Substitutions in an antibody Fv modelled against CbpM

The target was the chaperone modulator CbpM from Algoriphagus: MEEQKLILVETVCTHYQLQFSFIEQLEEVGLISLVRENEVVFISEEKVSDLEKVLRLHEELNVNLEGIDIILNLLNKVGSLQSELDEAKKKLQWYSGEL

The starting Fv, numbered sequentially along each chain, was: VH: QVQLVQSGAELKKPGASVKLSCKASGYTFTFHYISWVKQATGQGLEWIGEITPLRGTTYYNEKFKGRATLTADKSTSTAYMELRSLRSEDSAVYFCAREEFYSNSVIWGTGTTVTVSS VL: DIQMTQSPSSLSASVGDRVTITCKASDHIFKKLAWYQQKPGQAPRLLISGASTLQTGVPSRFSGSGTGKDYTLTISSLQPEDFATYYCQQSLGRQRTFGGGTKVEIK

The predicted pose of the binder on its target:
Amino acid sequence: MEEQKLILVETVCTHYQLQFSFIEQLEEVGLISLVRENEVVFISEEKVSDLEKVLRLHEELNVNLEGIDIILNLLNKVGSLQSELDEAKKKLQWYSGEL
Amino acid sequence: QVQLVQSGAELKKPGASVKLSCKASGYTFTFHYISWVKQATGQGLEWIGEITPLRGTTYYNEKFKGRATLTADKSTSTAYMELRSLRSEDSAVYFCAREEFYSNSVIWGTGTTVTVSS
Amino acid sequence: DIQMTQSPSSLSASVGDRVTITCKASDHIFKKLAWYQQKPGQAPRLLISGASTLQTGVPSRFSGSGTGKDYTLTISSLQPEDFATYYCQQSLGRQRTFGGGTKVEIK
Repeated sequence: MEEQKLILVETVCTHYQLQFSFIEQLEEVGLISLVRENEVVFISEEKVSDLEKVLRLHEELNVNLEGIDIILNLLNKVGSLQSELDEAKKKLQWYSGEL
Repeated sequence: QVQLVQSGAELKKPGASVKLSCKASGYTFTFHYISWVKQATGQGLEWIGEITPLRGTTYYNEKFKGRATLTADKSTSTAYMELRSLRSEDSAVYFCAREEFYSNSVIWGTGTTVTVSS
Repeated sequence: DIQMTQSPSSLSASVGDRVTITCKASDHIFKKLAWYQQKPGQAPRLLISGASTLQTGVPSRFSGSGTGKDYTLTISSLQPEDFATYYCQQSLGRQRTFGGGTKVEIK
């Protein structure tokens, strides 16, 4: 029922001291998703965490944008596999009647 | 597995300096960063700063800037926090914590007690 | 810098009670908010990151919510092991700020 809160990309750029052209590069590579209405560009509040991950990998570990894309895709895969594993463990515990 | 082993308790006089160590094992030291947190007896948590061992990059809480120095030795996988011009209010437990760049996973050290008394 | 105002500073509750703790940031933190639990003599334990993401191994009775400047930790049915001190922490950018803490005591 609640709509996602949208943040002006300009606000985020000011906060992180980023040029808009860099944000466009991130979108072009697929590292972030933007919402456009008319000439105004937004990012979902939920996606600010994704932007920070990109920034830390880029700045702290010297990973280029292509490498960051690979890393984030692999982390999503690991997360999915861990979720599947956790579900399998819960089913085993249910059948065992213990734990 | 991943462990952060902190140096032993320190007893210091006002005006002295202390250098605390945080030895990491069980992971690649340069792939993560180390945060330092102060907790005075019976008090809350206070972030001191962080260091990225790969680049030696540091960020400090303004309250501690100028008195705290964070360093890391990649060859020994050890992070250090030096606190100068000690005062009685610096008496606290000091924690190091390993944080990941790509997730919110945090592993905490055991803490080092520093007592500053005249 | 962003300050975090956590309330209440302490509360007394019984096992089974619903407990709510709040943190208010002085500026918008874009859900960059964590909740920690700490028992005496121990290091803090991360419970929730990103305002609402429950960490592995943390019981589902813990939940987080909030947006903008206002965030809440809820314990739906307090258990004996939940009597501890809880801290929020904002993590926007490089600076980190803890709230003042909330001590949850046995009534």

All structures and binding outcomes here were computed, and none was checked by experiment.

The first variant, H:Y33E/L:R94D, sharply decreased predicted affinity (H: and L: mark the heavy and light chains; target residues have no prefix). H:Tyr33 in CDR-H1 had lain against Arg56 and hydrogen-bonded to it, while L:Arg94 in CDR-L3 had formed salt bridges with Glu59 and Glu60. The variant could not be placed reliably, but ring loss and repulsion from those glutamates were plausible causes. The starting design remained the baseline.

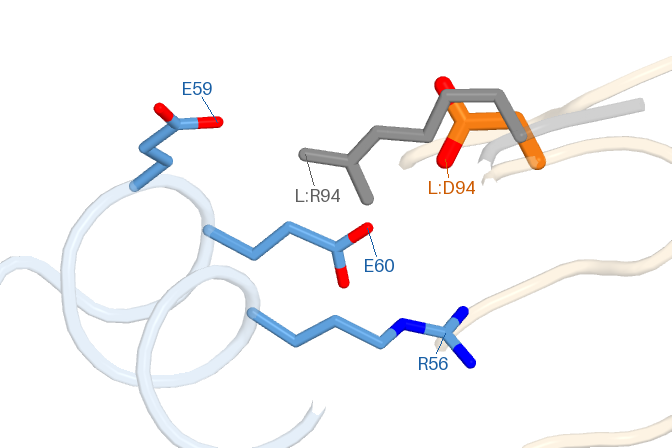
L:R94D near Arg56, Glu59 and Glu60, with the old side chain gray, the new one orange and target residues blue. These views use one predicted model apiece and draw its polar contacts as dashes; only those that persist from model to model count as bonds in the text.

H:Y33F/L:K32L increased predicted affinity and became the baseline. H:Phe33 kept a ring against Arg56 without the hydrogen bond. In CDR-L1, L:Leu32 still touched Ser49 and replaced the lysine's salt bridge to Glu52 with simple packing. Both polar interactions seemed dispensable, perhaps because they barely repaid the cost of shedding water.

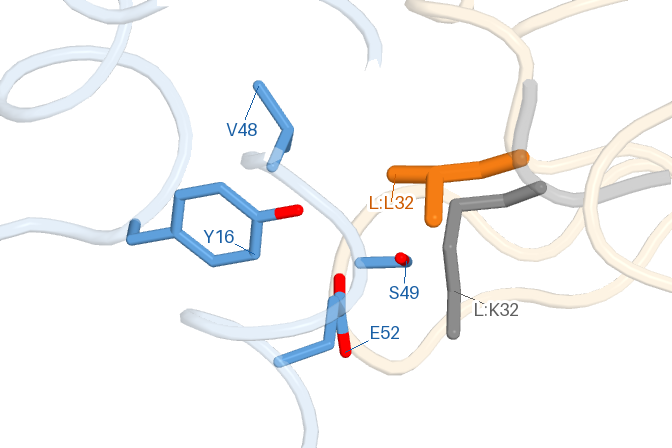
L:K32L with target Tyr16, Val48, Ser49 and Glu52.

H:F101W/L:G93K left predicted affinity about unchanged and was not kept. In CDR-H3, the larger H:Trp101 retained Leu57 but exchanged Glu60 and Leu61 for Ile71, Leu72 and Leu75. L:Lys93 bonded to the His15 backbone, whereas the glycine backbone had bonded to Glu52. These trades may have cancelled out.

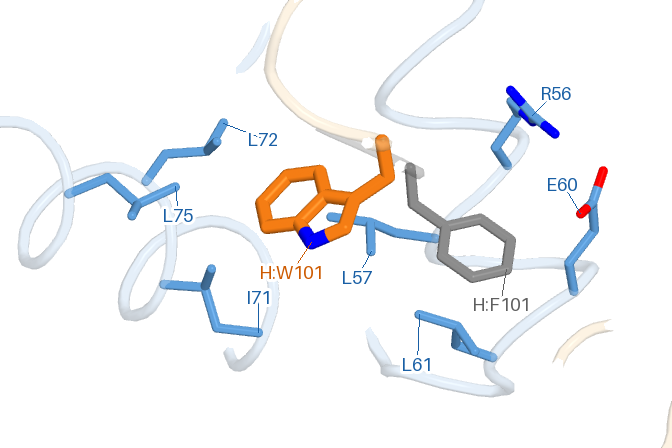
H:F101W with target Arg56, Leu57, Glu60, Leu61, Ile71, Leu72 and Leu75.

H:F33Y/L:G93L was computed to be unfavorable and was dropped. The restored tyrosine rested on Arg56 as phenylalanine had. L:Leu93 kept the backbone bond to Glu52 and added packing against His15 and Tyr16, while H:Arg55 lost Leu61. The contacts did not clearly explain the decrease.

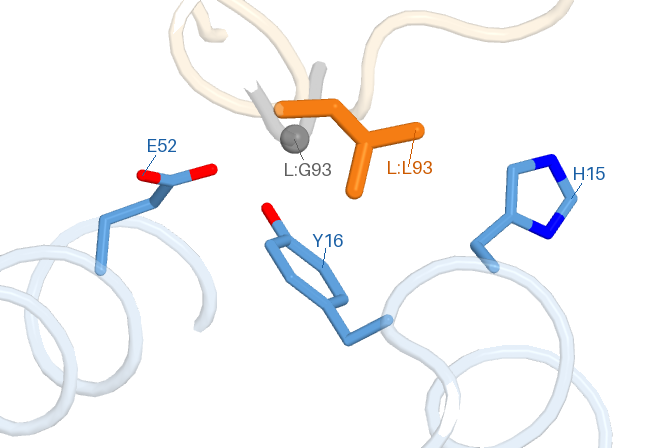
L:G93L with target His15, Tyr16 and Glu52.

With H:F101Y/L:L92R, predicted affinity held level and the baseline stood. H:Tyr101 lost Glu60 but stayed against Leu57 and Leu61, suggesting that this hydrophobic patch accepted different aromatic rings. In CDR-L3, the leucine's contact with Tyr16 gave way to an arginine that touched and hydrogen-bonded to His15.

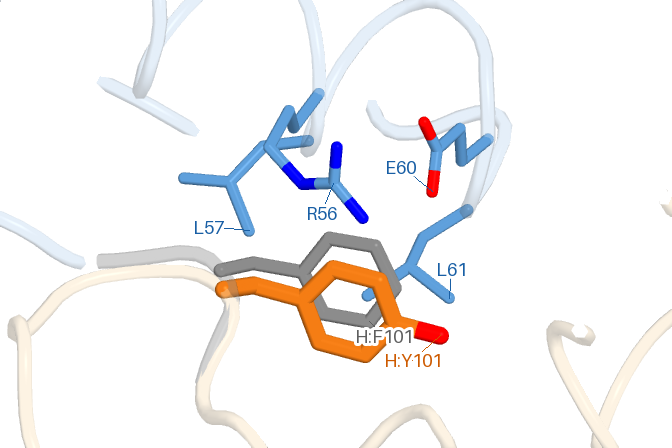
H:F101Y with target Arg56, Leu57, Glu60 and Leu61.

L:F30G/L:S91T was computed to be favorable, and both substitutions were carried forward. L:Phe30 had covered Ile7, His15 and Val48, whereas glycine hardly reached the target, and light position 91 stayed marginal. Elsewhere, L:Ile2 met His15, H:Phe101 reached Lys53 and H:Arg55 bonded to Asn62, while some contacts with Glu52 and Leu61 disappeared. Removing the bulky CDR-L1 ring may have let the Fv settle differently, though the threonine's share was not isolated.

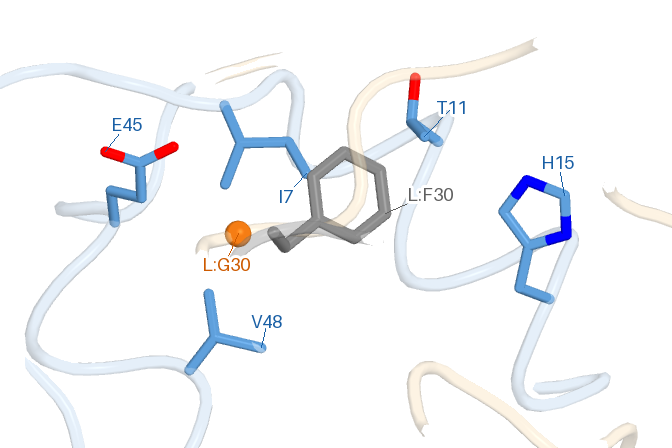
L:F30G with target Ile7, Thr11, His15, Glu45 and Val48.

H:H32Y/L:Q95S made little difference to predicted affinity and was set aside. Neither position, in CDR-H1 and CDR-L3 respectively, engaged the target consistently before or after. Other contacts shifted, with H:Phe101 leaving Lys53 and Leu57 for Glu60, to no apparent net effect.

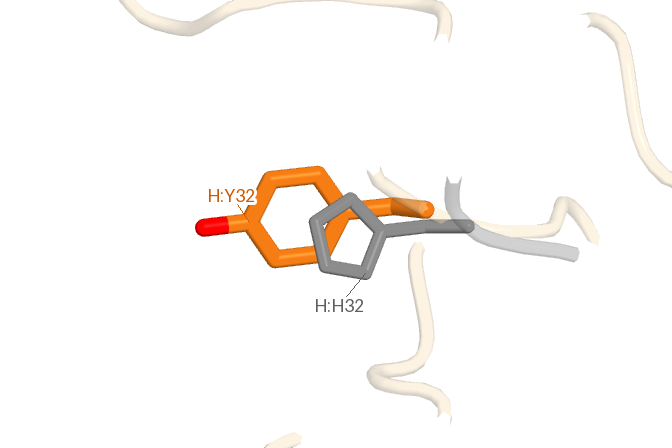
H:H32Y, with no target residue near enough to draw.

Predicted affinity decreased steeply with L:K31R/L:G93V, which was discarded. L:Arg31 preserved the positive charge and the contact with Glu45. L:Val93 pressed against His15 and Tyr16 but lacked the backbone hydrogen bond that glycine now made to Tyr16, and neighboring L:Leu92 lost His15. A branched residue may have distorted a loop that relied on glycine's flexibility.

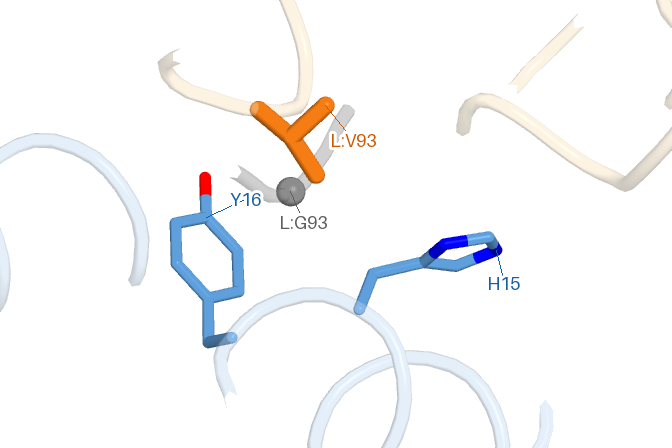
L:G93V with target His15 and Tyr16.

H:F101I/L:G30P decreased predicted affinity, leaving the baseline in place. H:Ile101 held Arg56 and Leu61 but missed Lys53 and Leu57, which the ring had reached. L:Pro30 packed against Ile7, Glu45 and Val48, yet the hydrogen bonds from L:Asp27 and L:Arg94 to His15 vanished. Either reduced reach in CDR-H3 or a stiffer CDR-L1 could have been responsible.

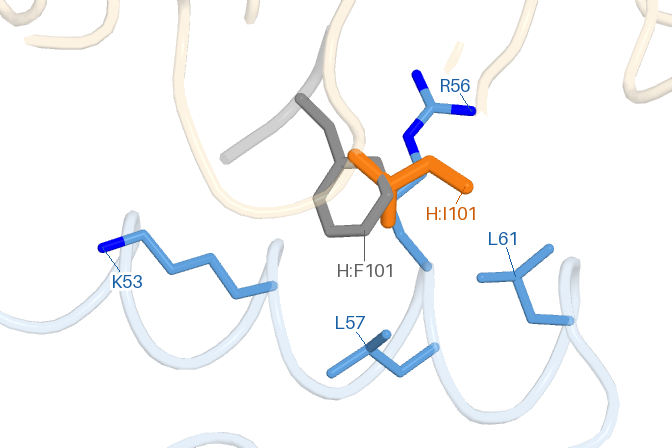
H:F101I with target Lys53, Arg56, Leu57 and Leu61.

H:L54F/L:R96F was computed to be roughly neutral and was not adopted. In CDR-H2, phenylalanine met Leu61 just as leucine had. L:Arg96 had paired with Glu52 while sitting near the positive Arg56, which L:Phe96 only grazed. Losing an attraction and a repulsion together may have balanced out.

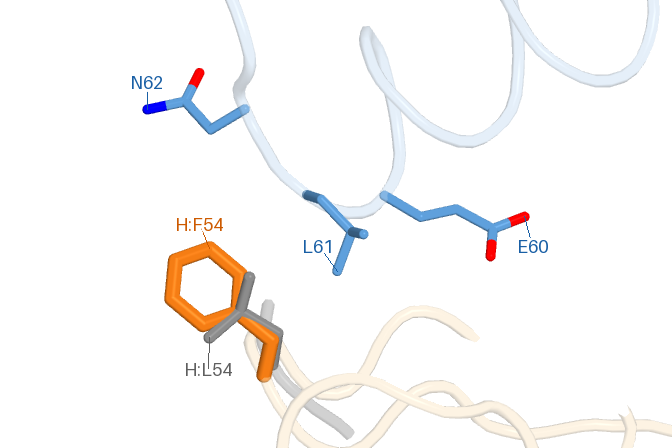
H:L54F with target Glu60, Leu61 and Asn62.

For H:L54I/L:L32F, predicted affinity decreased and the baseline held. H:Ile54 maintained the Leu61 contact. L:Phe32 kept Val48 but left Ser49 for Ile7 and Glu45, and the framework residues L:Thr67 and L:Gly68 lost their hydrogen bonds to Glu45. The ring was possibly too bulky for a site that suited leucine.

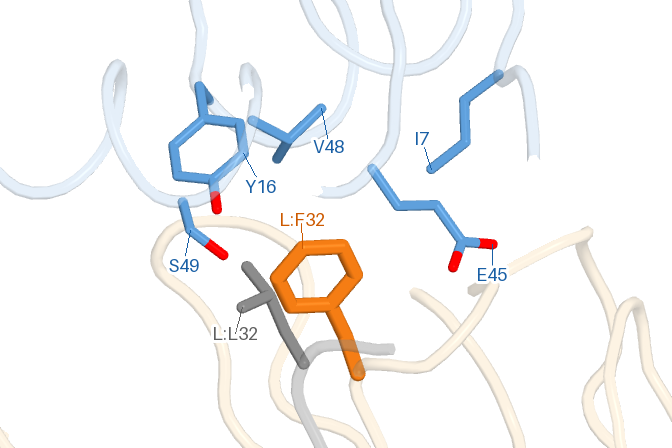
L:L32F with target Ile7, Tyr16, Glu45, Val48 and Ser49.

H:F33D/L:G93Y was computed to be strongly unfavorable and was rejected. No dependable binding arrangement emerged, so the new contacts were unknown. The variant removed both the ring against Arg56 and the glycine bonded to Tyr16. As with glutamate earlier, an acid at heavy position 33 did not rescue the pair, despite the nearby positive charge.

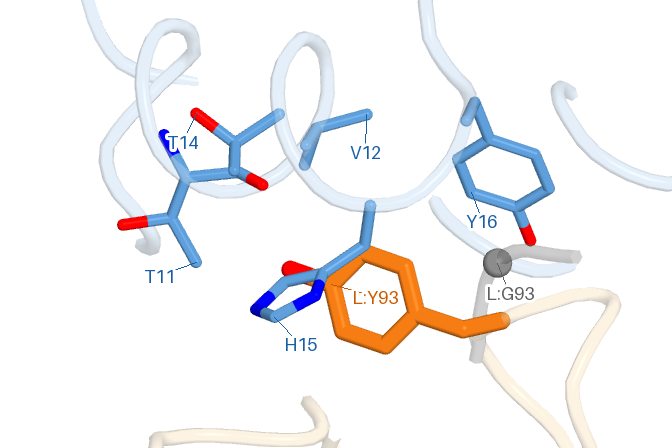
L:G93Y, overlaid on the baseline pose, with target Thr11, Val12, Thr14, His15 and Tyr16.

Predicted affinity increased with H:H32Y/H:E100D/H:S103T, which became the baseline. None of these residues touched the target steadily, before or after. However, H:Phe33 gained Glu60, and H:Thr52 and H:Arg55 gained Leu61, while H:Phe101 released Leu61 and H:Arg55 lost its bond to Asn62. The benefit was probably indirect, through the shapes of CDR-H1 and CDR-H3. H:H32Y had already appeared in a neutral pair, and no single substitution could be credited.

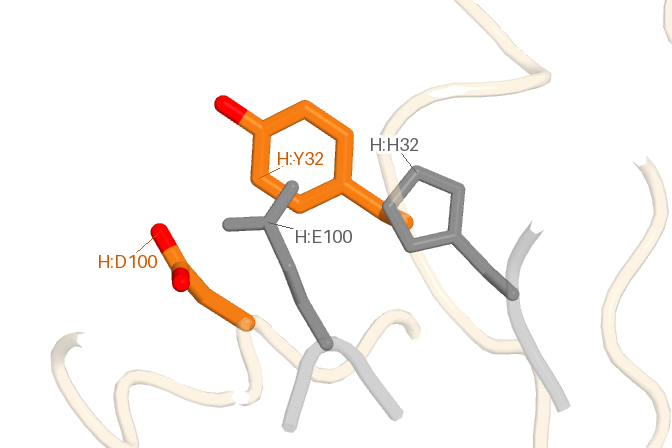
H:H32Y and H:E100D, with no target residue near enough to draw.

H:F101G/L:T91V/L:R94Q brought a large decrease in predicted affinity and was not retained. H:Phe101 had spanned Lys53, Arg56, Leu57 and Leu75, whereas glycine merely brushed Lys53. L:Val91 remained peripheral, and L:Gln94 exchanged the Glu59 salt bridge for hydrogen bonds to Gln17 and the Tyr16 backbone. The new bonds apparently could not make up for the missing ring and charge.

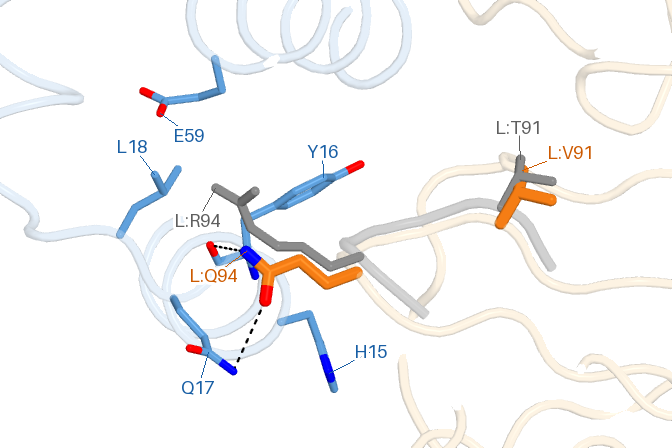
L:R94Q and L:T91V with target His15, Tyr16, Gln17, Leu18 and Glu59.

H:D100L/L:K31S was computed to be highly unfavorable, so the baseline stayed. L:Lys31 had lain along Glu45 and formed a salt bridge with Glu46, while serine offered only a hydrogen bond to Glu45. Losing a positive charge at this acidic patch probably hurt. H:Leu100 made no lasting contact, like the aspartate, but may have shifted the heavy loops, as CDR-H2 lost packing against Leu61 and a bond to the Glu60 backbone.

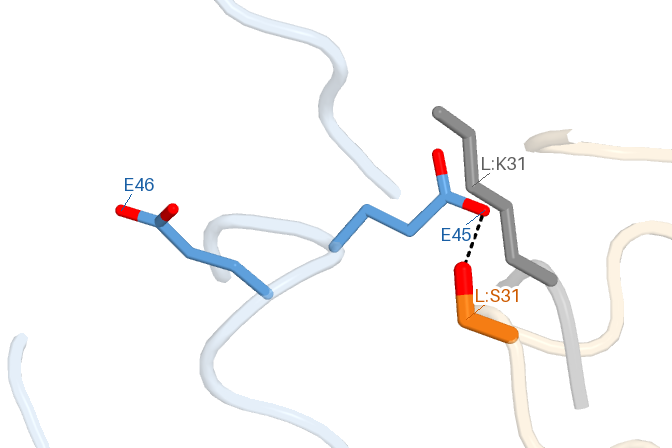
L:K31S with target Glu45 and Glu46.

H:E99R/L:G30Y/L:K31S greatly decreased predicted affinity and went no further. The model found no trustworthy placement. In the baseline, H:Glu99 in CDR-H3 paired with Arg56, so arginine there likely turned attraction into repulsion. The variant also removed the lysine paired with Glu46 and returned a ring to light position 30.

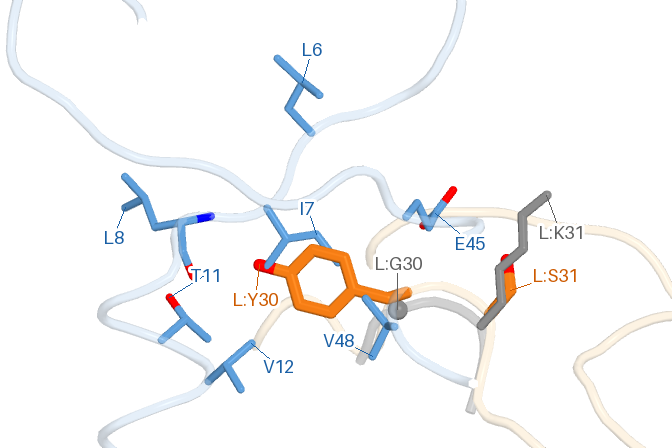
L:G30Y and L:K31S, overlaid on the baseline pose, with target Leu6, Ile7, Leu8, Thr11, Val12, Glu45 and Val48.

H:F33L/H:Y59I/L:L32I was computed to be unfavorable and was not kept. H:Phe33 had covered Arg56, Glu60 and Leu61, but leucine only skimmed the first two. H:Ile59 in CDR-H2 retained Glu60, while L:Ile32 kept Val48 and Ser49 and lost Glu52. Hydrophobic character alone seemed insufficient without matching size and shape.

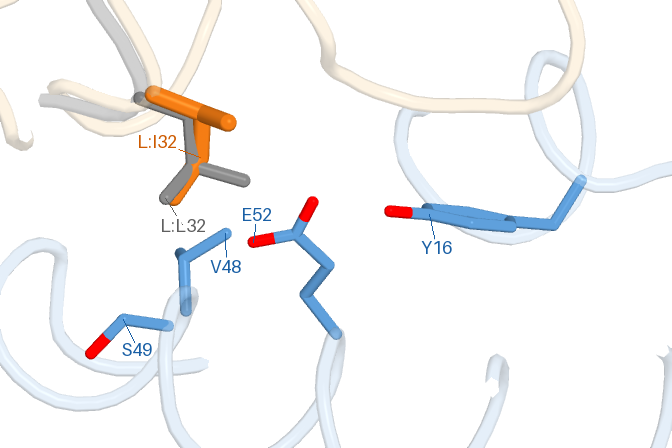
L:L32I with target Tyr16, Val48, Ser49 and Glu52.

The best design overall carried H:H32Y/H:Y33F/H:E100D/H:S103T and L:F30G/L:K32L/L:S91T. Its predicted affinity was far above that of the start, with moderate confidence in the modelled interface. Its sequence was: VH: QVQLVQSGAELKKPGASVKLSCKASGYTFTFYFISWVKQATGQGLEWIGEITPLRGTTYYNEKFKGRATLTADKSTSTAYMELRSLRSEDSAVYFCAREDFYTNSVIWGTGTTVTVSS VL: DIQMTQSPSSLSASVGDRVTITCKASDHIGKLLAWYQQKPGQAPRLLISGASTLQTGVPSRFSGSGTGKDYTLTISSLQPEDFATYYCQQTLGRQRTFGGGTKVEIK

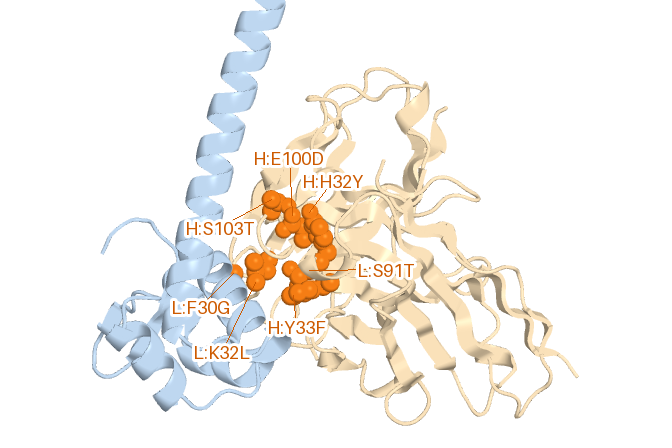
The final complex, with the target pale blue, the binder pale orange and side chains that differ from the start as orange spheres.

Taken together, the predictions favored aromatic rings against the target's helical surface from Lys53 to Leu61 and at Leu72 and Leu75, supplied by H:Phe33, H:Phe101 and the unchanged H:Tyr102. Tryptophan or tyrosine appeared tolerable at heavy position 101, and CDR-H2 added packing around Glu60 and Leu61. Complementary charges surrounded this core: H:Glu50 and H:Glu99 for Arg56, L:Lys31 for Glu46, and L:Arg94 for Glu59. On the light chain, the models also preferred leucine at 32 against Val48, Ser49 and Glu52, and glycine at 30 and 93, letting CDR-L3 bond through its backbone to His15 and Tyr16.

The predictions disfavored variants that removed the rings at heavy 33 or 101, neutralized or reversed the charges at heavy 99 or light 31 and 94, or put a hydrophobic side chain at light 93. Because every variant combined substitutions, these preferences for individual positions remained inferences.